# Antibody Fv designs against a DUF4248 domain-containing protein

The target is a DUF4248 domain-containing protein from Parabacteroides.

Target sequence: MTDEKRKIERAWGYQELALKYFPDSKPECASVQLRRWIKLSGELTARLTACGWRPGRKVLTPRQVACIVDHLGEP

Starting Fv, numbered sequentially along each chain: VH: QVQLQQSGPELEKPGASVKISCKASGYTSTPQVINWVKQSHGKSLEWIGLILLNDGGTSYNQKFRGKATLTVDKSSSTAYMDLLSLTSEDSAVYFCARLKIVGQSFDYWGSGTPVTVSS VL: DIELTQSPAIMSASPGEKVTMTCSASSSVGYLHWYQQKSGTSPKRWIYDTSKLASGVPGRFSGSGSGNSYSLTISSVEAEDDATYYCQQSSGLLSTFGSGTKVEIK

All structures and outcomes below are computed predictions, not laboratory measurements.

## 1. Heavy-chain L52K + L99V

Heavy-chain L52K + L99V is predicted to be severely damaging relative to the starting design, which remains the current lead. Originally, L52 in CDR-H2 rests against target L40 and S41, and L99 in CDR-H3 against target W37. No reliable binding pose emerges after substitution. Placing a charge beside a leucine and shortening a side chain that meets a tryptophan could each weaken hydrophobic packing.

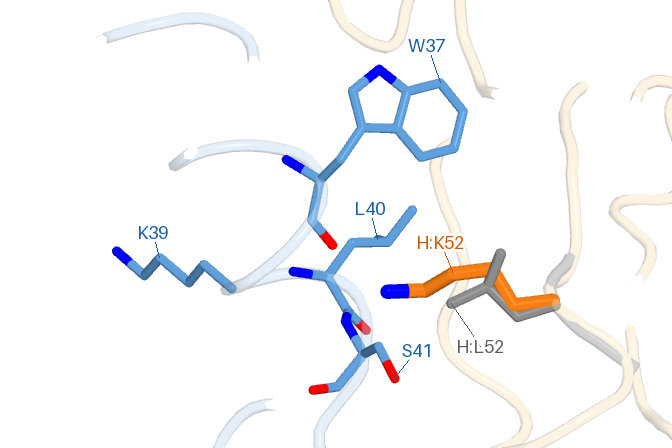
Heavy-chain L52K overlaid on the earlier pose near target W37, L40 and S41, with the old side chain gray, the new one orange and target residues blue. Each close-up shows one of several predicted models, with close polar atoms joined by dashes; the text counts only contacts that most of the models share.

## 2. Heavy-chain L50F + S59Y

Heavy-chain L50F + S59Y is predicted to destabilize the complex and is not retained. Both CDR-H2 positions previously only graze the target. F50 now packs against target W37 and L40, and Y59 against L40, but heavy-chain L52 loses its L40 contact. The rings may displace useful packing rather than add to it.

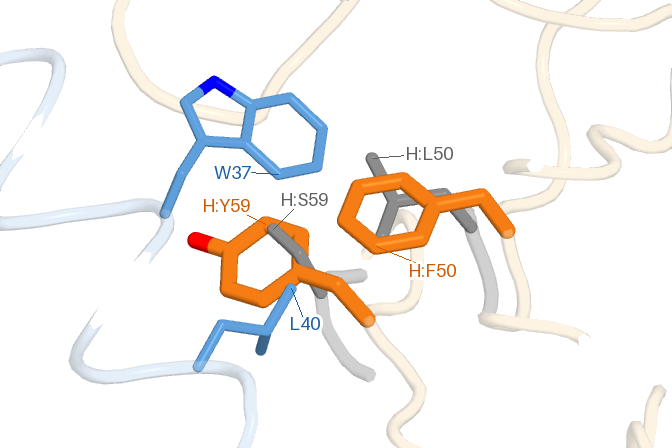
Heavy-chain L50F + S59Y with target W37 and L40.

## 3. Heavy-chain Q104E + light-chain Y31S

Heavy-chain Q104E + light-chain Y31S is predicted to be advantageous and becomes the current lead. In CDR-H3, E104 keeps the hydrogen bonds to target Q33 and W37 and adds packing against F22 and Q33. A carboxylate is well suited to accepting bonds from amide and indole NH groups. In CDR-L1, S31 still touches target D24 but lacks the tyrosine's hydrogen bond. Heavy-chain G103 also gains a backbone-to-backbone bond with target Y21, suggesting a better-seated CDR-H3.

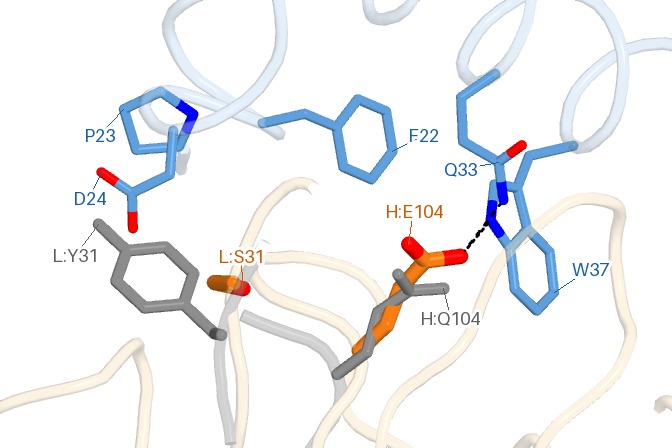
Heavy-chain Q104E + light-chain Y31S with target F22, D24, Q33 and W37.

## 4. Heavy-chain P31L + K100R

Heavy-chain P31L + K100R is predicted to stabilize the complex and is carried forward. In CDR-H1, L31 retains contact with target H71 and adds a hydrogen bond between their backbones. Replacing proline frees a backbone NH and relaxes the loop's geometry, which may permit this bond. CDR-H3 position 100 has no persistent target contact with either residue, though an indirect contribution remains possible.

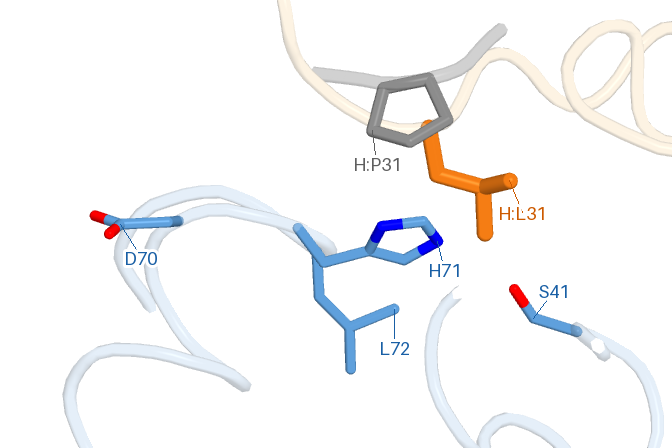
Heavy-chain P31L with target D70, H71 and L72.

## 5. Heavy-chain L31K + I101Y

With heavy-chain L31K + I101Y, the prediction is strong destabilization, and the current lead stands. No dependable pose is obtained. In the lead, L31 meets target H71, while I101 in CDR-H3 lies against target Y21 and W37. Tyrosine may be too bulky there, or lysine may suit the H71 contact poorly.

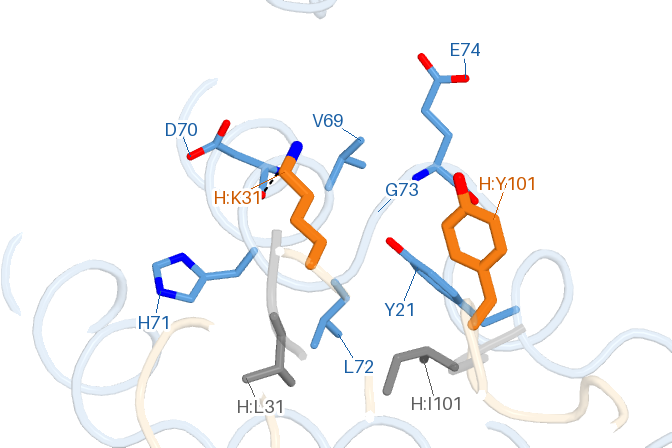
Heavy-chain I101Y + L31K with target Y21, H71 and L72.

## 6. Heavy-chain T30I + L50I

Heavy-chain T30I + L50I is predicted to be damaging and is set aside. CDR-H1 position 30 still contacts target G73, and position 50 still only brushes target W37 and L40. These unchanged contacts do not explain the decline.

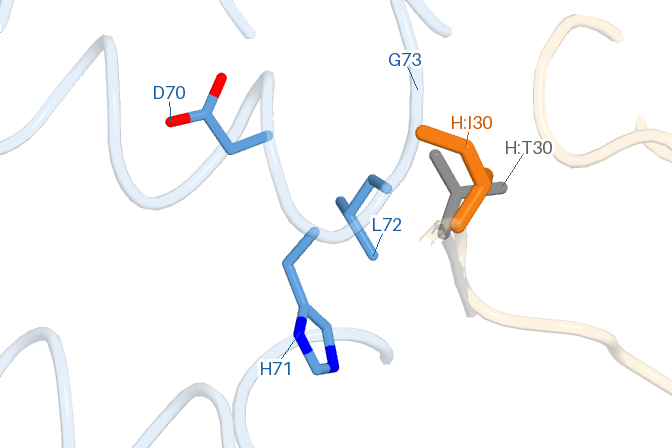
Heavy-chain T30I with target H71, L72 and G73.

## 7. Heavy-chain T30Y + L52V

Marked destabilization is predicted for heavy-chain T30Y + L52V, so neither substitution is kept. Y30 contacts target H71 instead of G73. The shorter V52 holds target L40 but loses S41, which heavy-chain D55 now touches. Both positions may be sensitive to side-chain size.

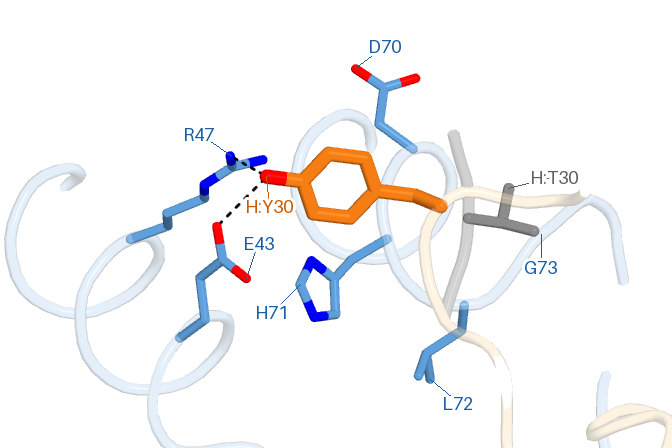
Heavy-chain T30Y with target D70, H71 and G73.

## 8. Heavy-chain V102D + light-chain L93W

Heavy-chain V102D + light-chain L93W is predicted to be highly damaging and is dropped. D102 in CDR-H3 still lies against target Y21 and P75, and W93 in CDR-L3 against target R36, W37 and L40. Light-chain G92, however, loses its backbone hydrogen bond to target Q33. Aspartate may pay a desolvation cost on a largely nonpolar surface, and tryptophan may shift CDR-L3.

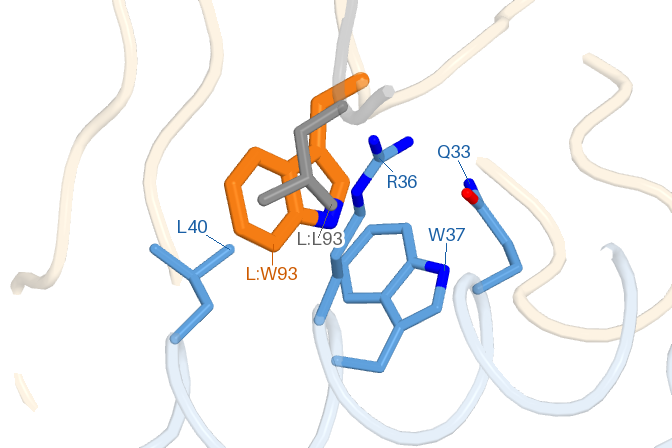
Light-chain L93W with target Q33, R36, W37 and L40.

## 9. Heavy-chain D55E + G57S

Heavy-chain D55E + G57S is predicted to be advantageous, giving a new current lead. In CDR-H2, E55 preserves the hydrogen bonds to the backbone of target G42 and E43, adds one to S41, and packs against S41 and E43. Its extra reach apparently offsets the nearby negative charge of E43. S57 turns a marginal contact with target L40 into packing and a hydrogen bond to its backbone. Heavy-chain T30 also reaches target L72. Either substitution, or both, could supply the benefit.

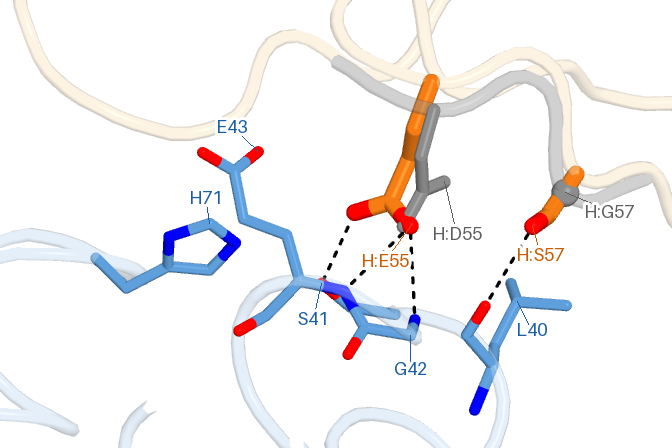
Heavy-chain D55E + G57S with target L40, S41, G42 and E43.

## 10. Light-chain D49L + G92E

Light-chain D49L + G92E is predicted to be tolerated, with essentially no net change, and the current lead is kept. In CDR-L2, L49 trades a faint contact with target D24 for packing on P23, and neighboring T50 hydrogen-bonds to D24. In CDR-L3, E92 maintains the backbone bond to target Q33 and adds contact with R36. The loss of packing between heavy-chain T30 and target L72 may offset these gains.

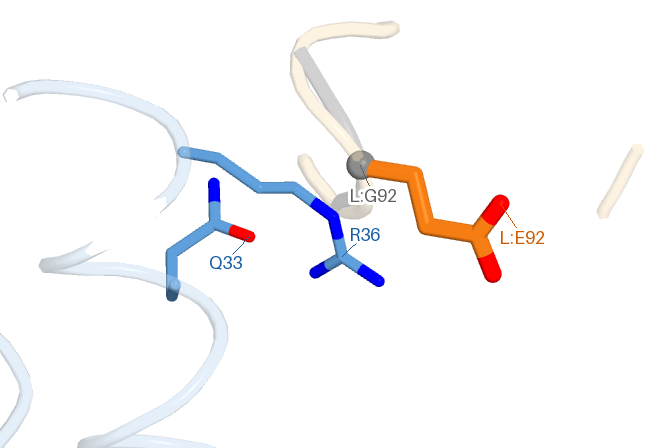
Light-chain G92E with target Q33 and R36.

## 11. Heavy-chain L99K + light-chain S31I

Heavy-chain L99K + light-chain S31I is predicted to destabilize the complex severely and is not adopted. No trustworthy pose remains. Lysine brings charge to the position that covers target W37, while isoleucine puts a nonpolar group beside target D24. Either mismatch could be responsible.

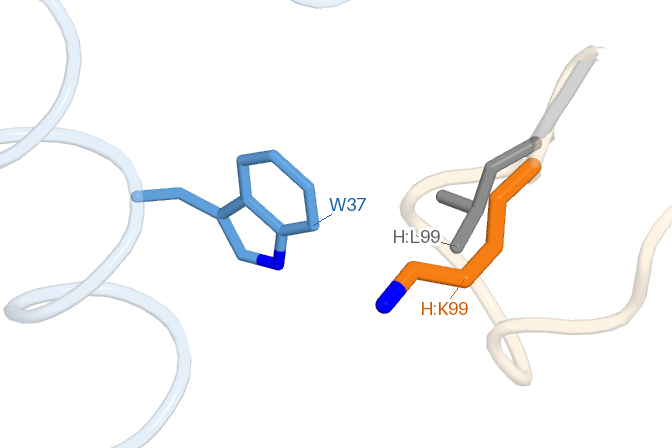
Heavy-chain L99K overlaid on the earlier pose beside target W37.

## 12. Heavy-chain E55L + light-chain D49H

For heavy-chain E55L + light-chain D49H, the predicted effect is strongly damaging, leaving the current lead in place. L55 still packs against target S41 and E43, but the hydrogen bonds to S41, G42 and E43 disappear. Heavy-chain L31 also loses packing on target H71, while H49, like D49, scarcely meets target D24. The lost bonds seem to matter more than relief of the repulsion with E43.

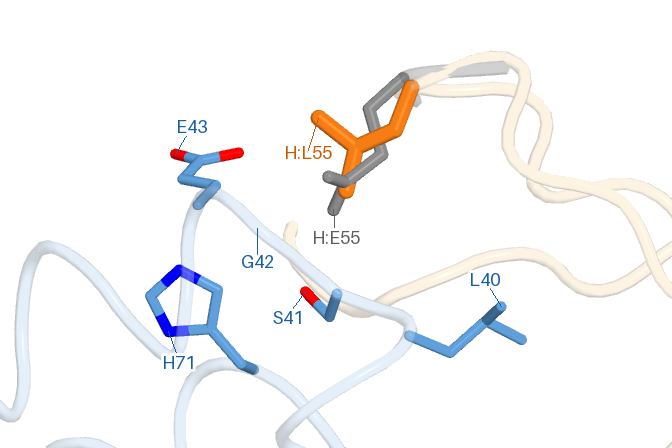
Heavy-chain E55L with target S41, G42 and E43.

## 13. Heavy-chain E55D + light-chain G92N

Heavy-chain E55D + light-chain G92N is predicted to be greatly destabilizing and is discarded. D55 only skims target G42 and E43, without hydrogen bonds. N92 keeps its backbone bond to target Q33 and gains packing and a hydrogen bond with R36. Light-chain S90 also bonds to Q33, while light-chain S31 leaves target D24. Although aspartate made bonds in earlier designs, it appears too short in this setting.

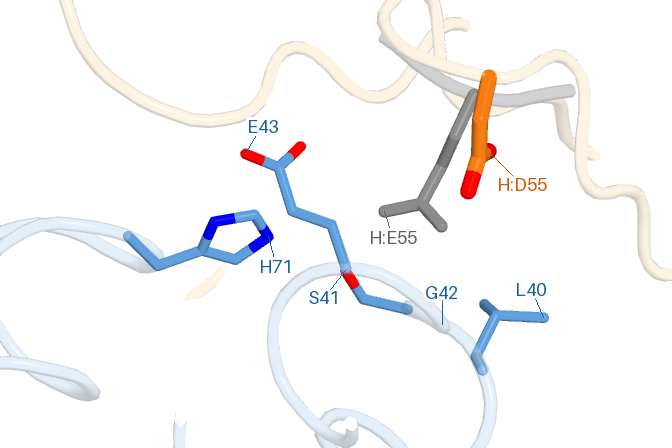
Heavy-chain E55D with target S41, G42 and E43.

## 14. Heavy-chain N54Q + L99Y

Substantial damage is predicted from heavy-chain N54Q + L99Y, and the current lead is unchanged. CDR-H2 position 54 stays on the fringe of target E43. Y99 still contacts target W37, but heavy-chain G103 loses its bond to target Y21, and heavy-chain E104 loses its W37 bond and Q33 packing. Light-chain D49 also approaches the like-charged target D24. The larger ring plausibly unseats CDR-H3.

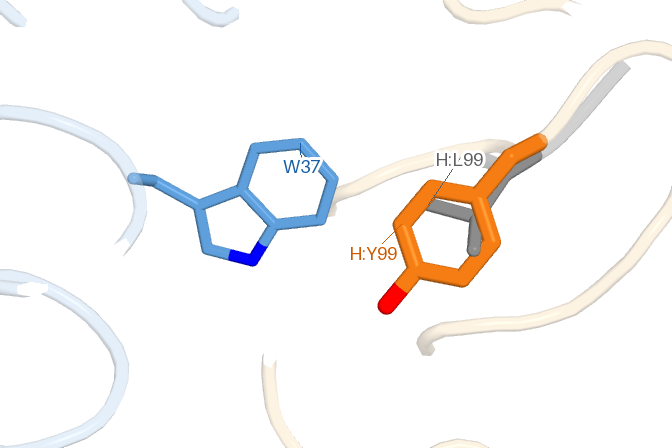
Heavy-chain L99Y with target W37.

## 15. Heavy-chain E55N + light-chain G92T

Heavy-chain E55N + light-chain G92T is predicted to destabilize the complex sharply and is not carried forward. N55 trades glutamate's hydrogen bonds for glancing contacts with target L40 through E43. T92 keeps the backbone bond to target Q33 and touches R36. Heavy-chain T30 loses target L72 and G73, and heavy-chain L31 loses its bond to target H71. Together with designs 12 and 13, this suggests that position 55 needs both length and hydrogen-bond acceptors.

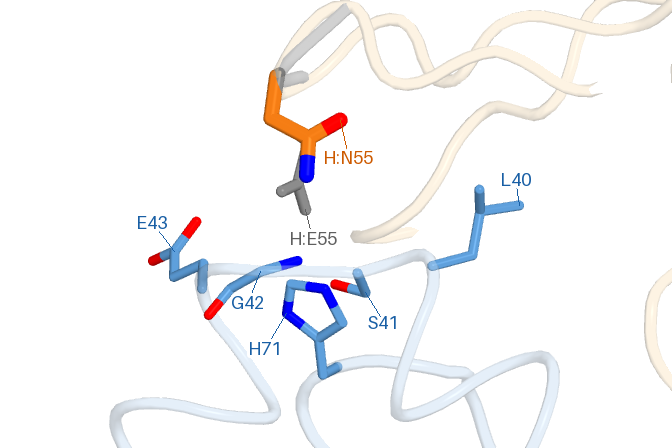
Heavy-chain E55N with target L40, S41, G42 and E43.

## 16. Heavy-chain L52I + S57F

Heavy-chain L52I + S57F is predicted to be very damaging, so the current lead stays. Both residues contact target L40, but I52 loses target S41 and F57 cannot make serine's hydrogen bond. Heavy-chain T30 leaves target L72 and G73, and heavy-chain L31 shifts its packing from target H71 to S41. A new bond from light-chain T50 to target D24 does not compensate. Altered CDR-H2 shape may disturb the neighboring CDR-H1.

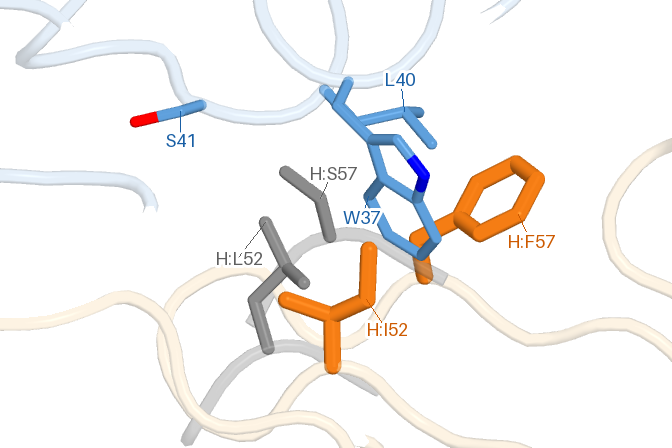
Heavy-chain L52I + S57F with target W37, L40 and S41.

## Best design overall

Design 9 is the best, with a confidently modelled interface and a large predicted advantage over the start. It carries heavy-chain P31L + D55E + G57S + K100R + Q104E and light-chain Y31S.

Final sequence: VH: QVQLQQSGPELEKPGASVKISCKASGYTSTLQVINWVKQSHGKSLEWIGLILLNEGSTSYNQKFRGKATLTVDKSSSTAYMDLLSLTSEDSAVYFCARLRIVGESFDYWGSGTPVTVSS VL: DIELTQSPAIMSASPGEKVTMTCSASSSVGSLHWYQQKSGTSPKRWIYDTSKLASGVPGRFSGSGSGNSYSLTISSVEAEDDATYYCQQSSGLLSTFGSGTKVEIK

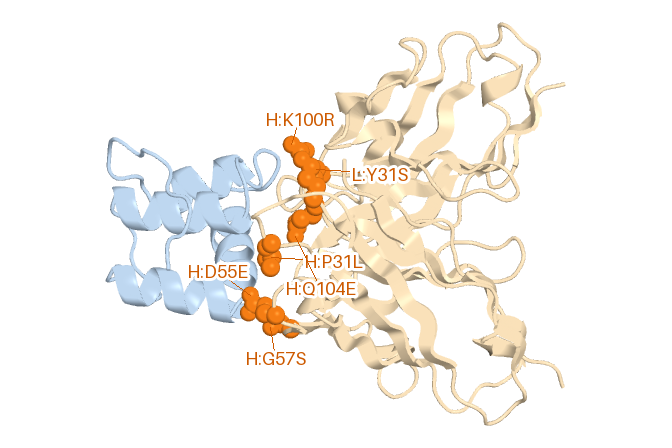
The whole final complex, with the target pale blue, the binder pale orange and side chains that differ from the start as orange spheres.

## What the predictions favor

Because substitutions come in pairs, preferences at single positions are inferences. The predictions favor medium-sized aliphatic side chains around target W37 and L40: heavy-chain V33, L52 and L99, and light-chain L93. Heavy-chain I101 and V102 extend this nonpolar surface to target L72, Y21 and P75.

Hydrogen bonds surround this core. Glutamate is favored at heavy-chain 55, reaching target S41 and the G42 and E43 backbone, and at heavy-chain 104, meeting target Q33 and W37. A small hydroxyl side chain at heavy-chain 57 suits the backbone of target L40. Backbone bonds from heavy-chain L31, heavy-chain G103 and light-chain G92 to target H71, Y21 and Q33, respectively, are worth preserving, as is the fit of heavy-chain T30 against target L72 and G73.

The predictions disfavor added aromatic bulk or charge in the nonpolar core, β-branched replacements for heavy-chain L52, and shorter or nonpolar replacements for heavy-chain E55. Light-chain 49 and 92 can accommodate some change, but extra contacts bring no predicted benefit when established ones are lost.